The target is a phage tail protein: MAVTFTNNWKNILDKLESVLEGEFKGALPVYKGSEIPKGVSQAIRLFPLGSIIKEHQDILSETREYSIGVEFVFKEINLTETALDHILRYVSRIQLLIRKNSTMTLADSTNAWNGRIETEEFSTDEESGANTTSWEFKCSHAYIVT

The starting design is a 94-residue helical minibinder: ESPEEEFERLLDEADEAEDDPDGFAEALSELVRAFLRIAEAARESGDEESRKLLREALRLLFQAVMKFVDALEDEDDEEADEFLDEFARRFRRQ

The predicted pose of the binder on its target:
């Protein structure tokens, strides 16, 4: 019964990581489910937020909706015009890129579909100096309960 | 008009322009410029109140930018990049 989170989660997160790393190469490291190392000044973080059952096909199959957190984190060091320009470009490109992945072919050749951004927010942590742009990405995937 | 009051007014103007992409981009350019004035004021004063205002302005600026990008169609990657280039040119030249 509790098998539902292991394979689909990894495959979805791996696909999003691949998309983001393909766009930014090494300019923005992507961390899945882990904390960002303290020496890293800007990065993308991906993590599961949860899933719900949307539809039962029969007792052995269902459609699940997965919610994934996508975060762009940068540390405030210097808010020059140049720094702000770079940061705004990263935010814009990340947002557009994840929106364009409404259909994703996963490593097991299955598809996630209906990918979309549900929420967008920005937060700051004055003590650490970390600024976080957050997106909640949702998508659907079929699951066969075995 | 204080930099904070200017920023808040420009936020309202961006909100009013959200259905007009060219007007929205222009309002965001002005908003970035006002933000940089708040940042300069915060560096000059160094007090906690100015830093708090800077943090809130940063949050509102990024929320406005994300809203603008959300209004663009996914197939408009080049258009979003062009608008961001225009932001940089506008606030650097003025």
């Amino acid at each position: 019964m509790a098998v539902t989170f292991t394979n689909n989660w990894k495959n979805i997160l791996d696909k999003l990581e691949s998309v983001l790393e393909g766009e930014f190469k090494g300019a923005l490291p992507v961390y899945k489910g882990s904390e960002i190392p303290k020496g890293v000044s800007q990065a993308i973080r991906l993590f599961p937020l949860g899933s719900i059952i949307k539809e039962h096909q029969d007792i052995l199959s269902e459609t699940r909706e997965y919610s994934i957190g996508v975060e762009f984190v940068f540390k405030e060091i210097n808010l020059t015009e140049t720094a702000l320009d770079h940061i705004l470009r990263y935010v814009s490109r990340i947002q557009l890129l994840i929106r364009k992945n409404s259909t994703m072919t996963l490593a097991d050749s299955t598809n996630a579909w209906n990918g979309r951004i549900e929420t967008e927010e920005f937060s700051t942590d004055e003590e650490s100096g970390a600024n976080t742009t957050s997106w909640e990405f949702k998508c659907s995937h079929a699951y066969i309960v075995t | 008009e204080s930099p904070e009051e200017e920023f808040e007014r420009l936020l309202d103007e961006a909100d009013e322009a959200e259905d007009d992409p060219d007007g929205f981009a222009e309002a965001l350019s002005e908003l970035v410029r006002a933000f940089l004035r708040i940042a300069e004021a915060a560096r000059e004063s160094g007090d906690e109140e100015s830093r708090k205002l800077l943090r809130e302005a940063l949050r509102l600026l990024f929320q406005a930018v994300m809203k603008f990008v959300d209004a663009l169609e996914d197939e408009d990657d080049e258009e979003a990049d062009e608008f961001l280039d225009e932001f940089a040119r506008r606030f650097r030249r003025q």

The site spans a helical face and the neighboring strands of the target. Target L84, I87, L88, V91, F74 and F122 form a hydrophobic patch, flanked by acidic E81 and E120 and basic R89, R93, R99 and K100. Binder helix 3 lies across the patch, with helices 2 and 4 alongside. Nothing here was measured: all structures and effects on binding are computed. Every edit is to the binder, and each mutant is compared with the parent, the best design up to that point.

The first mutant combines F35L in helix 2 with L61F in helix 3. Both old residues touch target L84, and F35 also reaches target L79. Predicted binding is essentially unchanged. L35 keeps only target L84, F61 shifts to target L88, and binder L36 and A39 take up target L79. The hydrophobic contacts seem merely to be redistributed, and the parent stays.

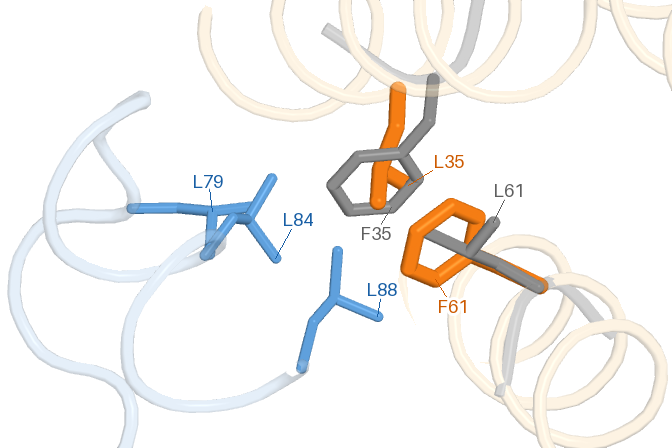
F35L and L61F beside target L79, L84 and L88, with old side chains in gray, new ones in orange and target residues in blue. Only one of the repeated predictions is pictured each time, with dashes for its possible hydrogen bonds; the text goes by what most predictions agree on, which may be fewer bonds.

L58A shortens a helix 3 residue resting on target F122, while D81E lengthens a helix 4 residue that forms a salt bridge with target R93. Predicted binding is greatly reduced, and the mutant is dropped. It cannot be placed reliably on the target. Alanine may leave target F122 exposed, but either edit could be responsible.

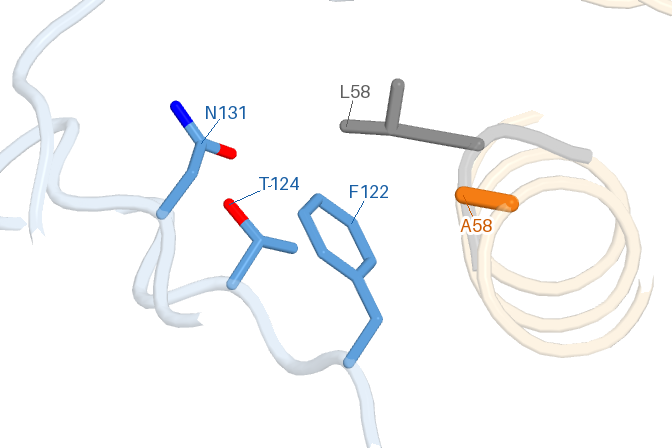
L58A near target F122, T124 and N131.

Next come L36T, F62D and D74T. Binder L36 touches target E81 and L84, F62 sits amid the hydrophobic patch, and D74 grazes target L96, R99 and K100. The result is sharply reduced predicted binding, with no dependable model of the complex. F62D is the natural suspect, since burying a carboxylate among nonpolar side chains is costly, though it is not tested alone.

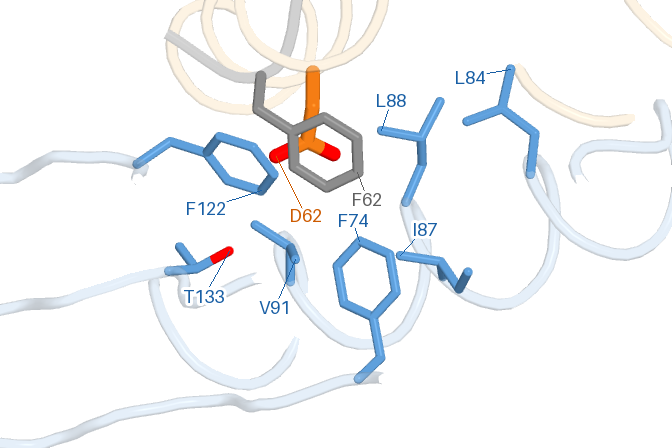
F62D overlaid on the parent's pose, among target F74, L84, I87, L88, V91 and F122.

V32A trims a helix 2 residue that only brushes target L84 and L88, and L58K replaces the leucine on target F122. Predicted binding is improved, and this mutant becomes the parent. A32 remains marginal, whereas K58 keeps the contact with target F122 and adds a hydrogen bond to target N131. Lysine probably suits this border because its hydrocarbon stem can cover a ring while its amine reaches polar groups.

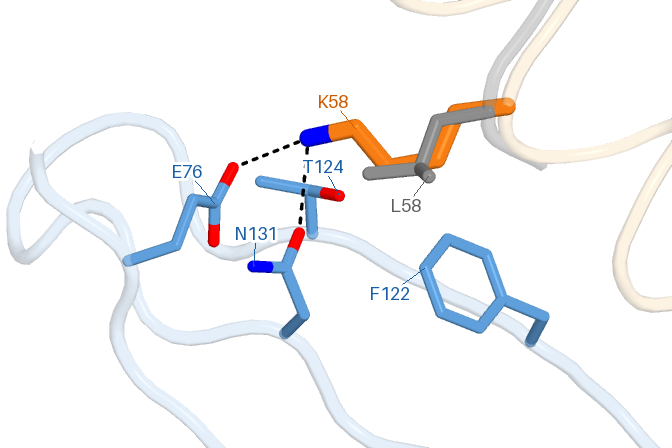
L58K with target E76, F122, T124 and N131.

L54Y and D70A both lie in helix 3. L54 has no lasting contact, while D70 hydrogen-bonds to target Q95 but sits close to the like charge of target E120. The pair improves predicted binding and is carried forward. Y54 hydrogen-bonds to target E76, and A70 hardly meets the target. The gain may come from the new bond, from relief of charge repulsion, or from both.

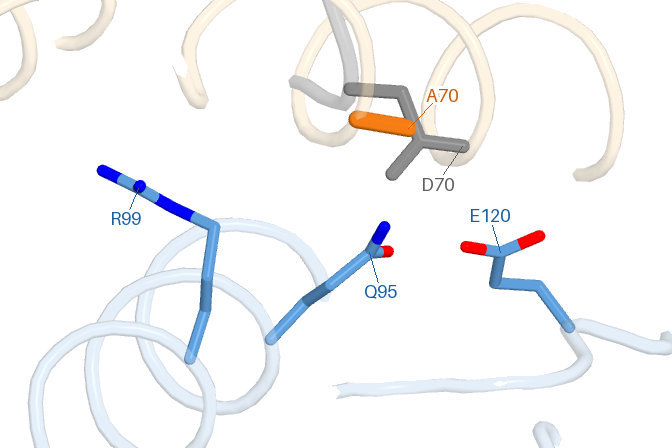
D70A near target Q95, R99 and E120.

L72F enlarges a helix 3 residue that skims target R99, and D77N neutralizes a helix 4 residue lying against target K100. Here predicted binding is reduced. F72 makes a backbone hydrogen bond with target R99, but N77 largely withdraws from target K100, and binder E73 stops packing on target R99. Losing an acid beside this basic rim may outweigh the gains. Neither edit is kept.

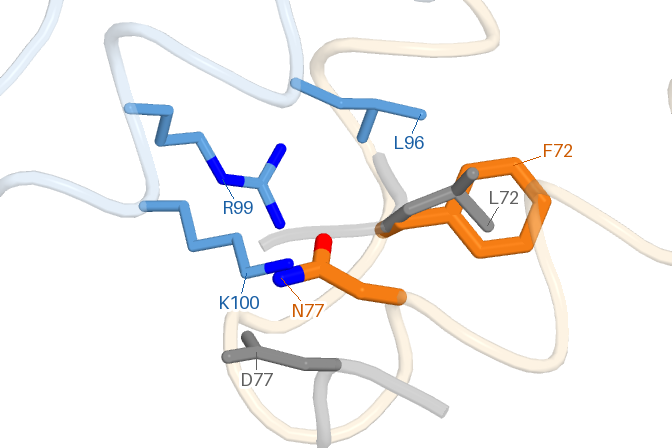
D77N and L72F with target L96, R99 and K100.

In the next mutant, V69I enlarges a helix 3 residue touching target S92, Q95 and L96, and A80Q extends a helix 4 residue on target L96. Predicted binding is about the same, so the parent stands. I69 adds target V91, and Q80 hydrogen-bonds to target K100. Binder F62 and M66 lose some packing, however, which may cancel the benefit.

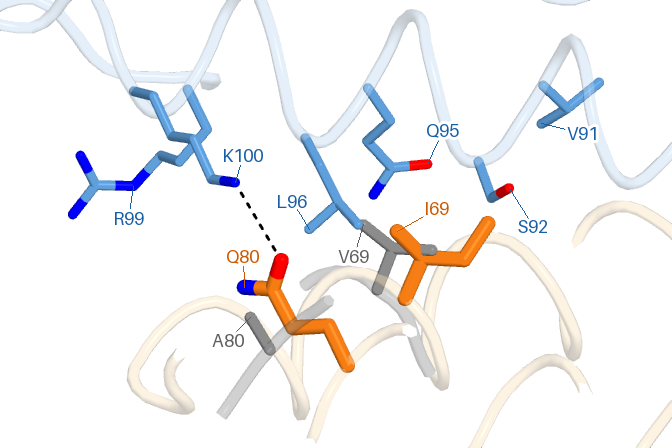
V69I and A80Q with target V91, S92, Q95, L96 and K100.

A39S in helix 2 and R55L in helix 3 alter residues in glancing contact with target L79 and E126, respectively. They leave predicted binding effectively unchanged and are not retained. S39 has no persistent partner, while L55 settles against target T124 and E126. These peripheral positions appear tolerant, at least in this combination.

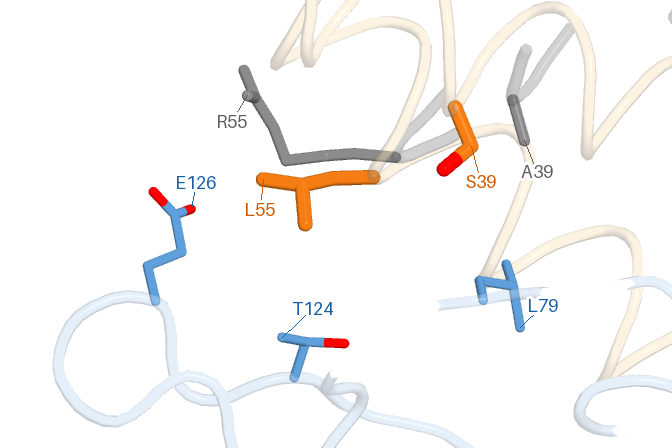
R55L and A39S near target L79, T124 and E126.

K58R is paired with E75I, in the loop after helix 3. By now K58 forms a salt bridge with target E76, packs against target L79 and F122, and hydrogen-bonds to target N131, while E75 has no stable contact. Predicted binding is greatly reduced, and no trustworthy placement emerges. Arginine keeps the charge but may fit less well, or isoleucine may disturb the loop.

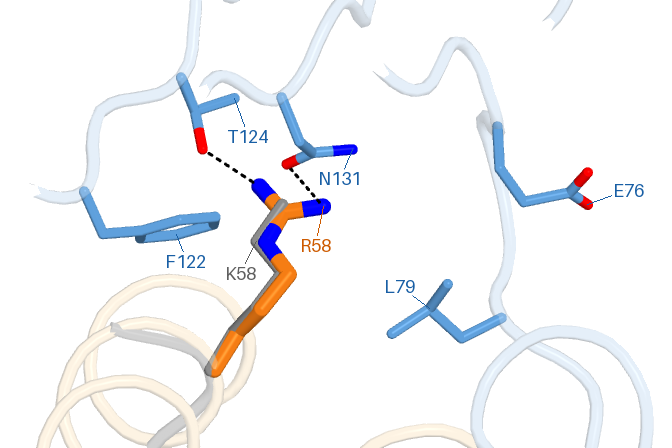
K58R beside target E76, L79, F122 and N131.

Y54F, E73M and L84I follow. Y54 hydrogen-bonds to target E76, E73 in helix 3 lies against target R99, and binder L84 in helix 4 touches target S92 and L96. This mutant has much reduced predicted binding. F54, lacking the hydroxyl, gives up its bond and touches target L79. M73 spreads over target Q95, L96 and R99 but loses a backbone hydrogen bond, while I84 keeps the old partners. The extra packing apparently cannot replace the polar contacts.

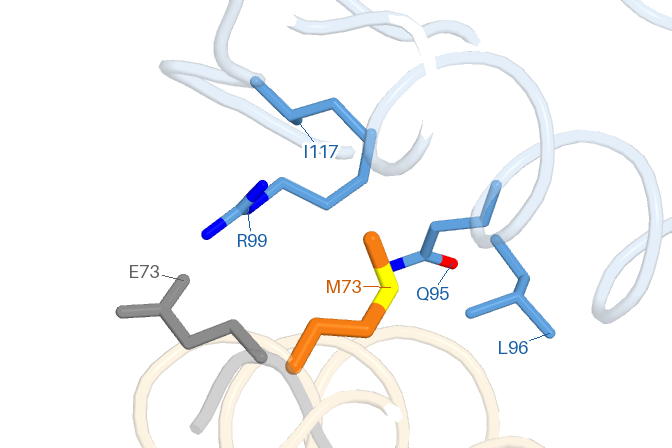
E73M with target Q95, L96 and R99.

Another mutant carries R43T, M66Y and L84Q. R43 in helix 2 touches target N78. M66 in helix 3 lies between target Q95 and the strand residues E120, E121, F122, T133 and W135, and binder L84 meets target S92 and L96. Predicted binding is heavily reduced. Y66 gains hydrogen bonds to target T133 and the backbone of target E121, yet leaves target F122 and W135. T43 disengages and Q84 scarcely reaches the target. The new bonds probably fail to repay the lost packing.

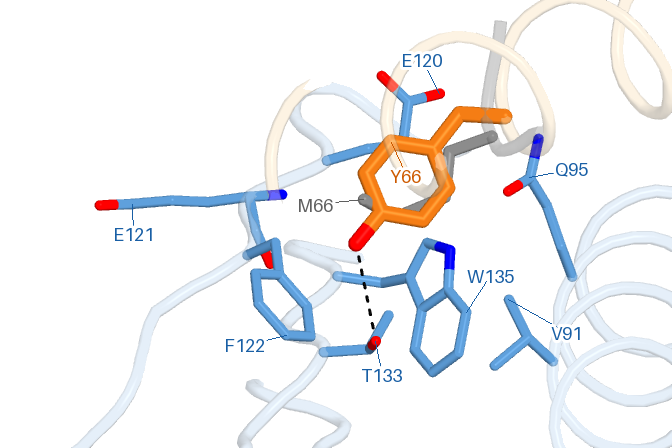
M66Y among target Q95, E120, E121, F122, T133 and W135.

A32L adds bulk where the alanine just grazes target L84, and L84Q again replaces the binder leucine on target S92 and L96. Predicted binding is reduced by a wide margin, leaving no reliable complex. Crowding at position 32 is possible. All mutants that replace binder L84 fare badly, suggesting that leucine's shape and nonpolar surface matter, although each carries other edits.

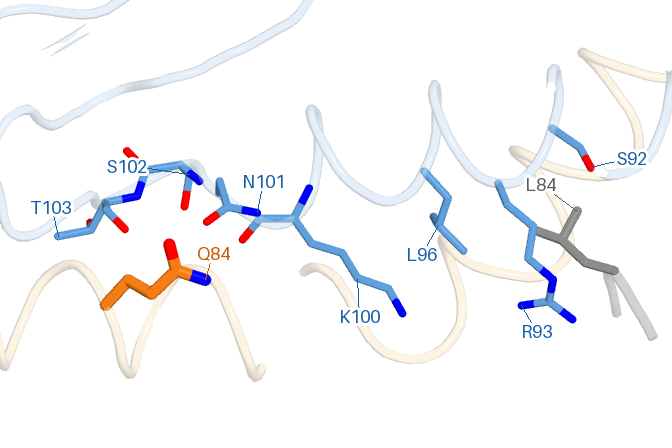
L84Q overlaid on the parent's pose, near target S92, R93 and L96.

Both A88Y and F91M fall in helix 4. A88 lightly touches target R89, and F91 rests on target E81, L84 and D85. Together they greatly reduce predicted binding, and the binder's position becomes uncertain. Methionine may be a poor substitute for the flat ring, or the tyrosine hydroxyl may be hard to accommodate.

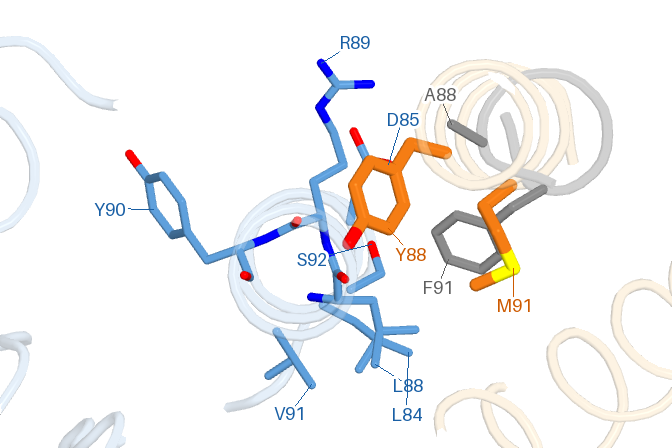
A88Y and F91M overlaid on the parent's pose, near target L84, D85, L88 and R89.

R33V in helix 2 is combined with D81E. R33 forms a salt bridge with target E81, and binder D81 now pairs with both target R93 and K100. Predicted binding is strongly reduced. V33 makes no lasting contact, and the new glutamate retains only target K100. The lost salt bridges are a plausible cause. Both mutants containing D81E do poorly, so length may matter as well as charge.

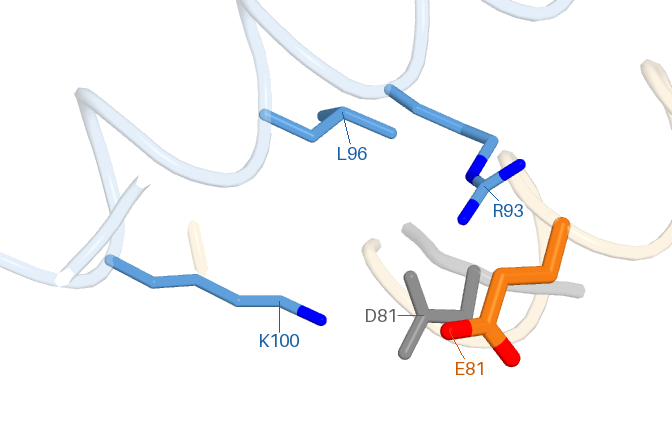
D81E with target R93, L96 and K100.

V69A shrinks the residue on target S92, Q95 and L96, while A70E replaces an alanine barely in reach of target Q95 and E120. A large reduction in predicted binding follows. A69 loses target L96, and E70 touches target R99 but puts negative charge back beside target E120. Thinner packing and renewed repulsion would fit the earlier results with I69 and A70.

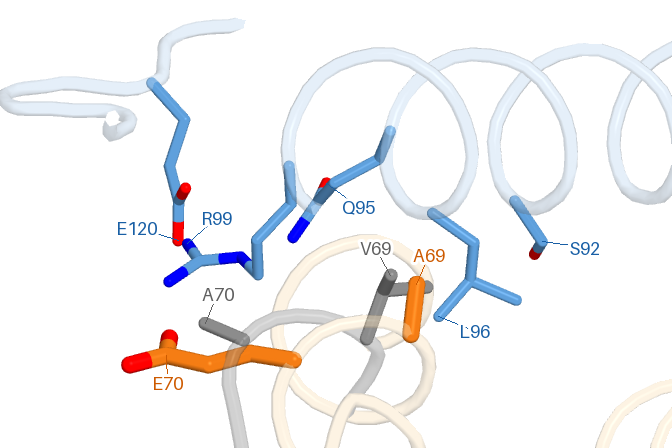
V69A and A70E with target S92, Q95, L96, R99 and E120.

E30D, M66L and A88F span helices 2, 3 and 4. E30 has no regular target partner, M66 lies between target Q95 and the strands, and A88 brushes target R89. Predicted binding is improved, making this the new parent. D30 stays clear of the target, and L66 leaves target Q95 and F122 but keeps target E120, E121, T133 and W135. F88 packs against target L88 and R89, and binder R92 gains a salt bridge to target E81. The added ring may extend the buried surface, though no edit can be credited alone. It also suggests that bulk at position 88 was not in itself the trouble with A88Y and F91M.

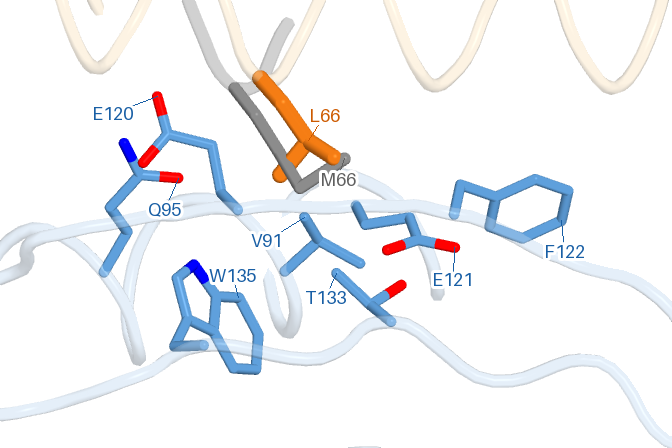
M66L among target Q95, E120, E121, F122, T133 and W135.

F35I replaces the ring on target L79 and L84, and F87W enlarges a helix 4 residue on target L88. Predicted binding is severely reduced. Both new side chains make only faint contact, and binder L61, F62 and V65 lose packing on target L84 or L88. Since leucine was tolerated at position 35 alongside L61F, the cause may be isoleucine's branching or tryptophan's bulk rather than simple loss of a ring.

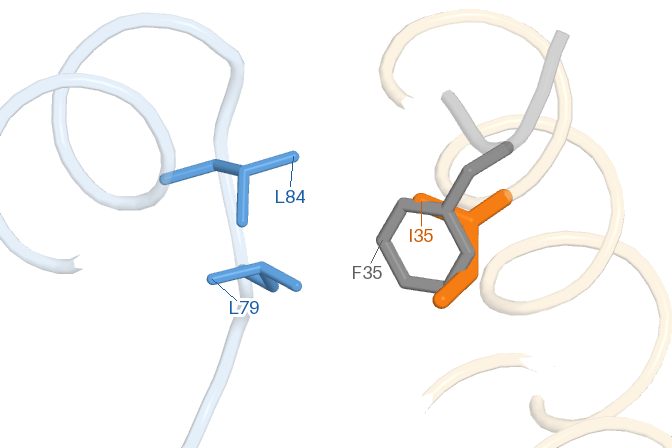
F35I beside target L79 and L84.

K58R returns with L72M and R92H. K58 touches target E76, L79, F122 and N131, L72 skims target R99, and R92 in helix 4 forms salt bridges with target E81 and D85. The mutant shows reduced predicted binding. R58 loses the hydrogen bond to target N131 but keeps the other partners. M72 gains a backbone hydrogen bond with target R99, and H92 trades its salt bridges for a hydrogen bond to target D85. These weakened polar contacts probably account for the decline.

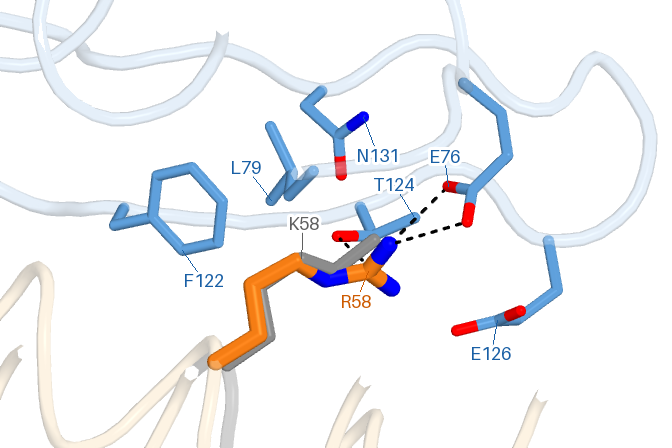
K58R with target E76, L79, F122 and N131.

The best design carries E30D, V32A, L54Y, L58K, M66L, D70A and A88F. Its predicted binding is greatly improved over the start, and its interface is modelled with confidence.

Its sequence is: ESPEEEFERLLDEADEAEDDPDGFAEALSDLARAFLRIAEAARESGDEESRKLYREAKRLLFQAVLKFVAALEDEDDEEADEFLDEFFRRFRRQ

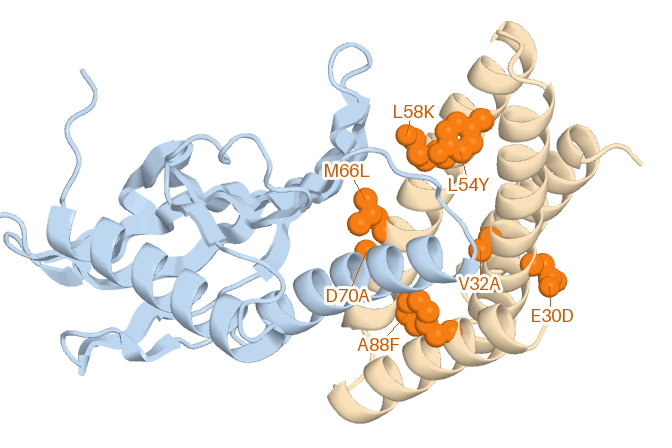
The whole final complex, with the target pale blue, the binder pale orange and side chains that differ from the start as orange spheres.

Because the edits came in groups, the preferences at individual positions remain inferences. The predictions favor a hydrophobic center built around binder F62, with F35, L36, L61, V65, F87, F88 and F91 covering target L84 and L88. They favor leucine at binder position 66 against the strands, valine or isoleucine at 69, and leucine at 84.

At the rim, they favor matched polar groups: binder Y54 and K58 toward target E76, binder R33 and R92 toward target E81, and binder D77 and D81 toward target K100. Position 70 does best small and uncharged. The predictions argue against burying charge in the patch, placing an acid beside target E120, giving up salt bridges, and assuming that swaps such as K58R or D81E are harmless because they preserve charge.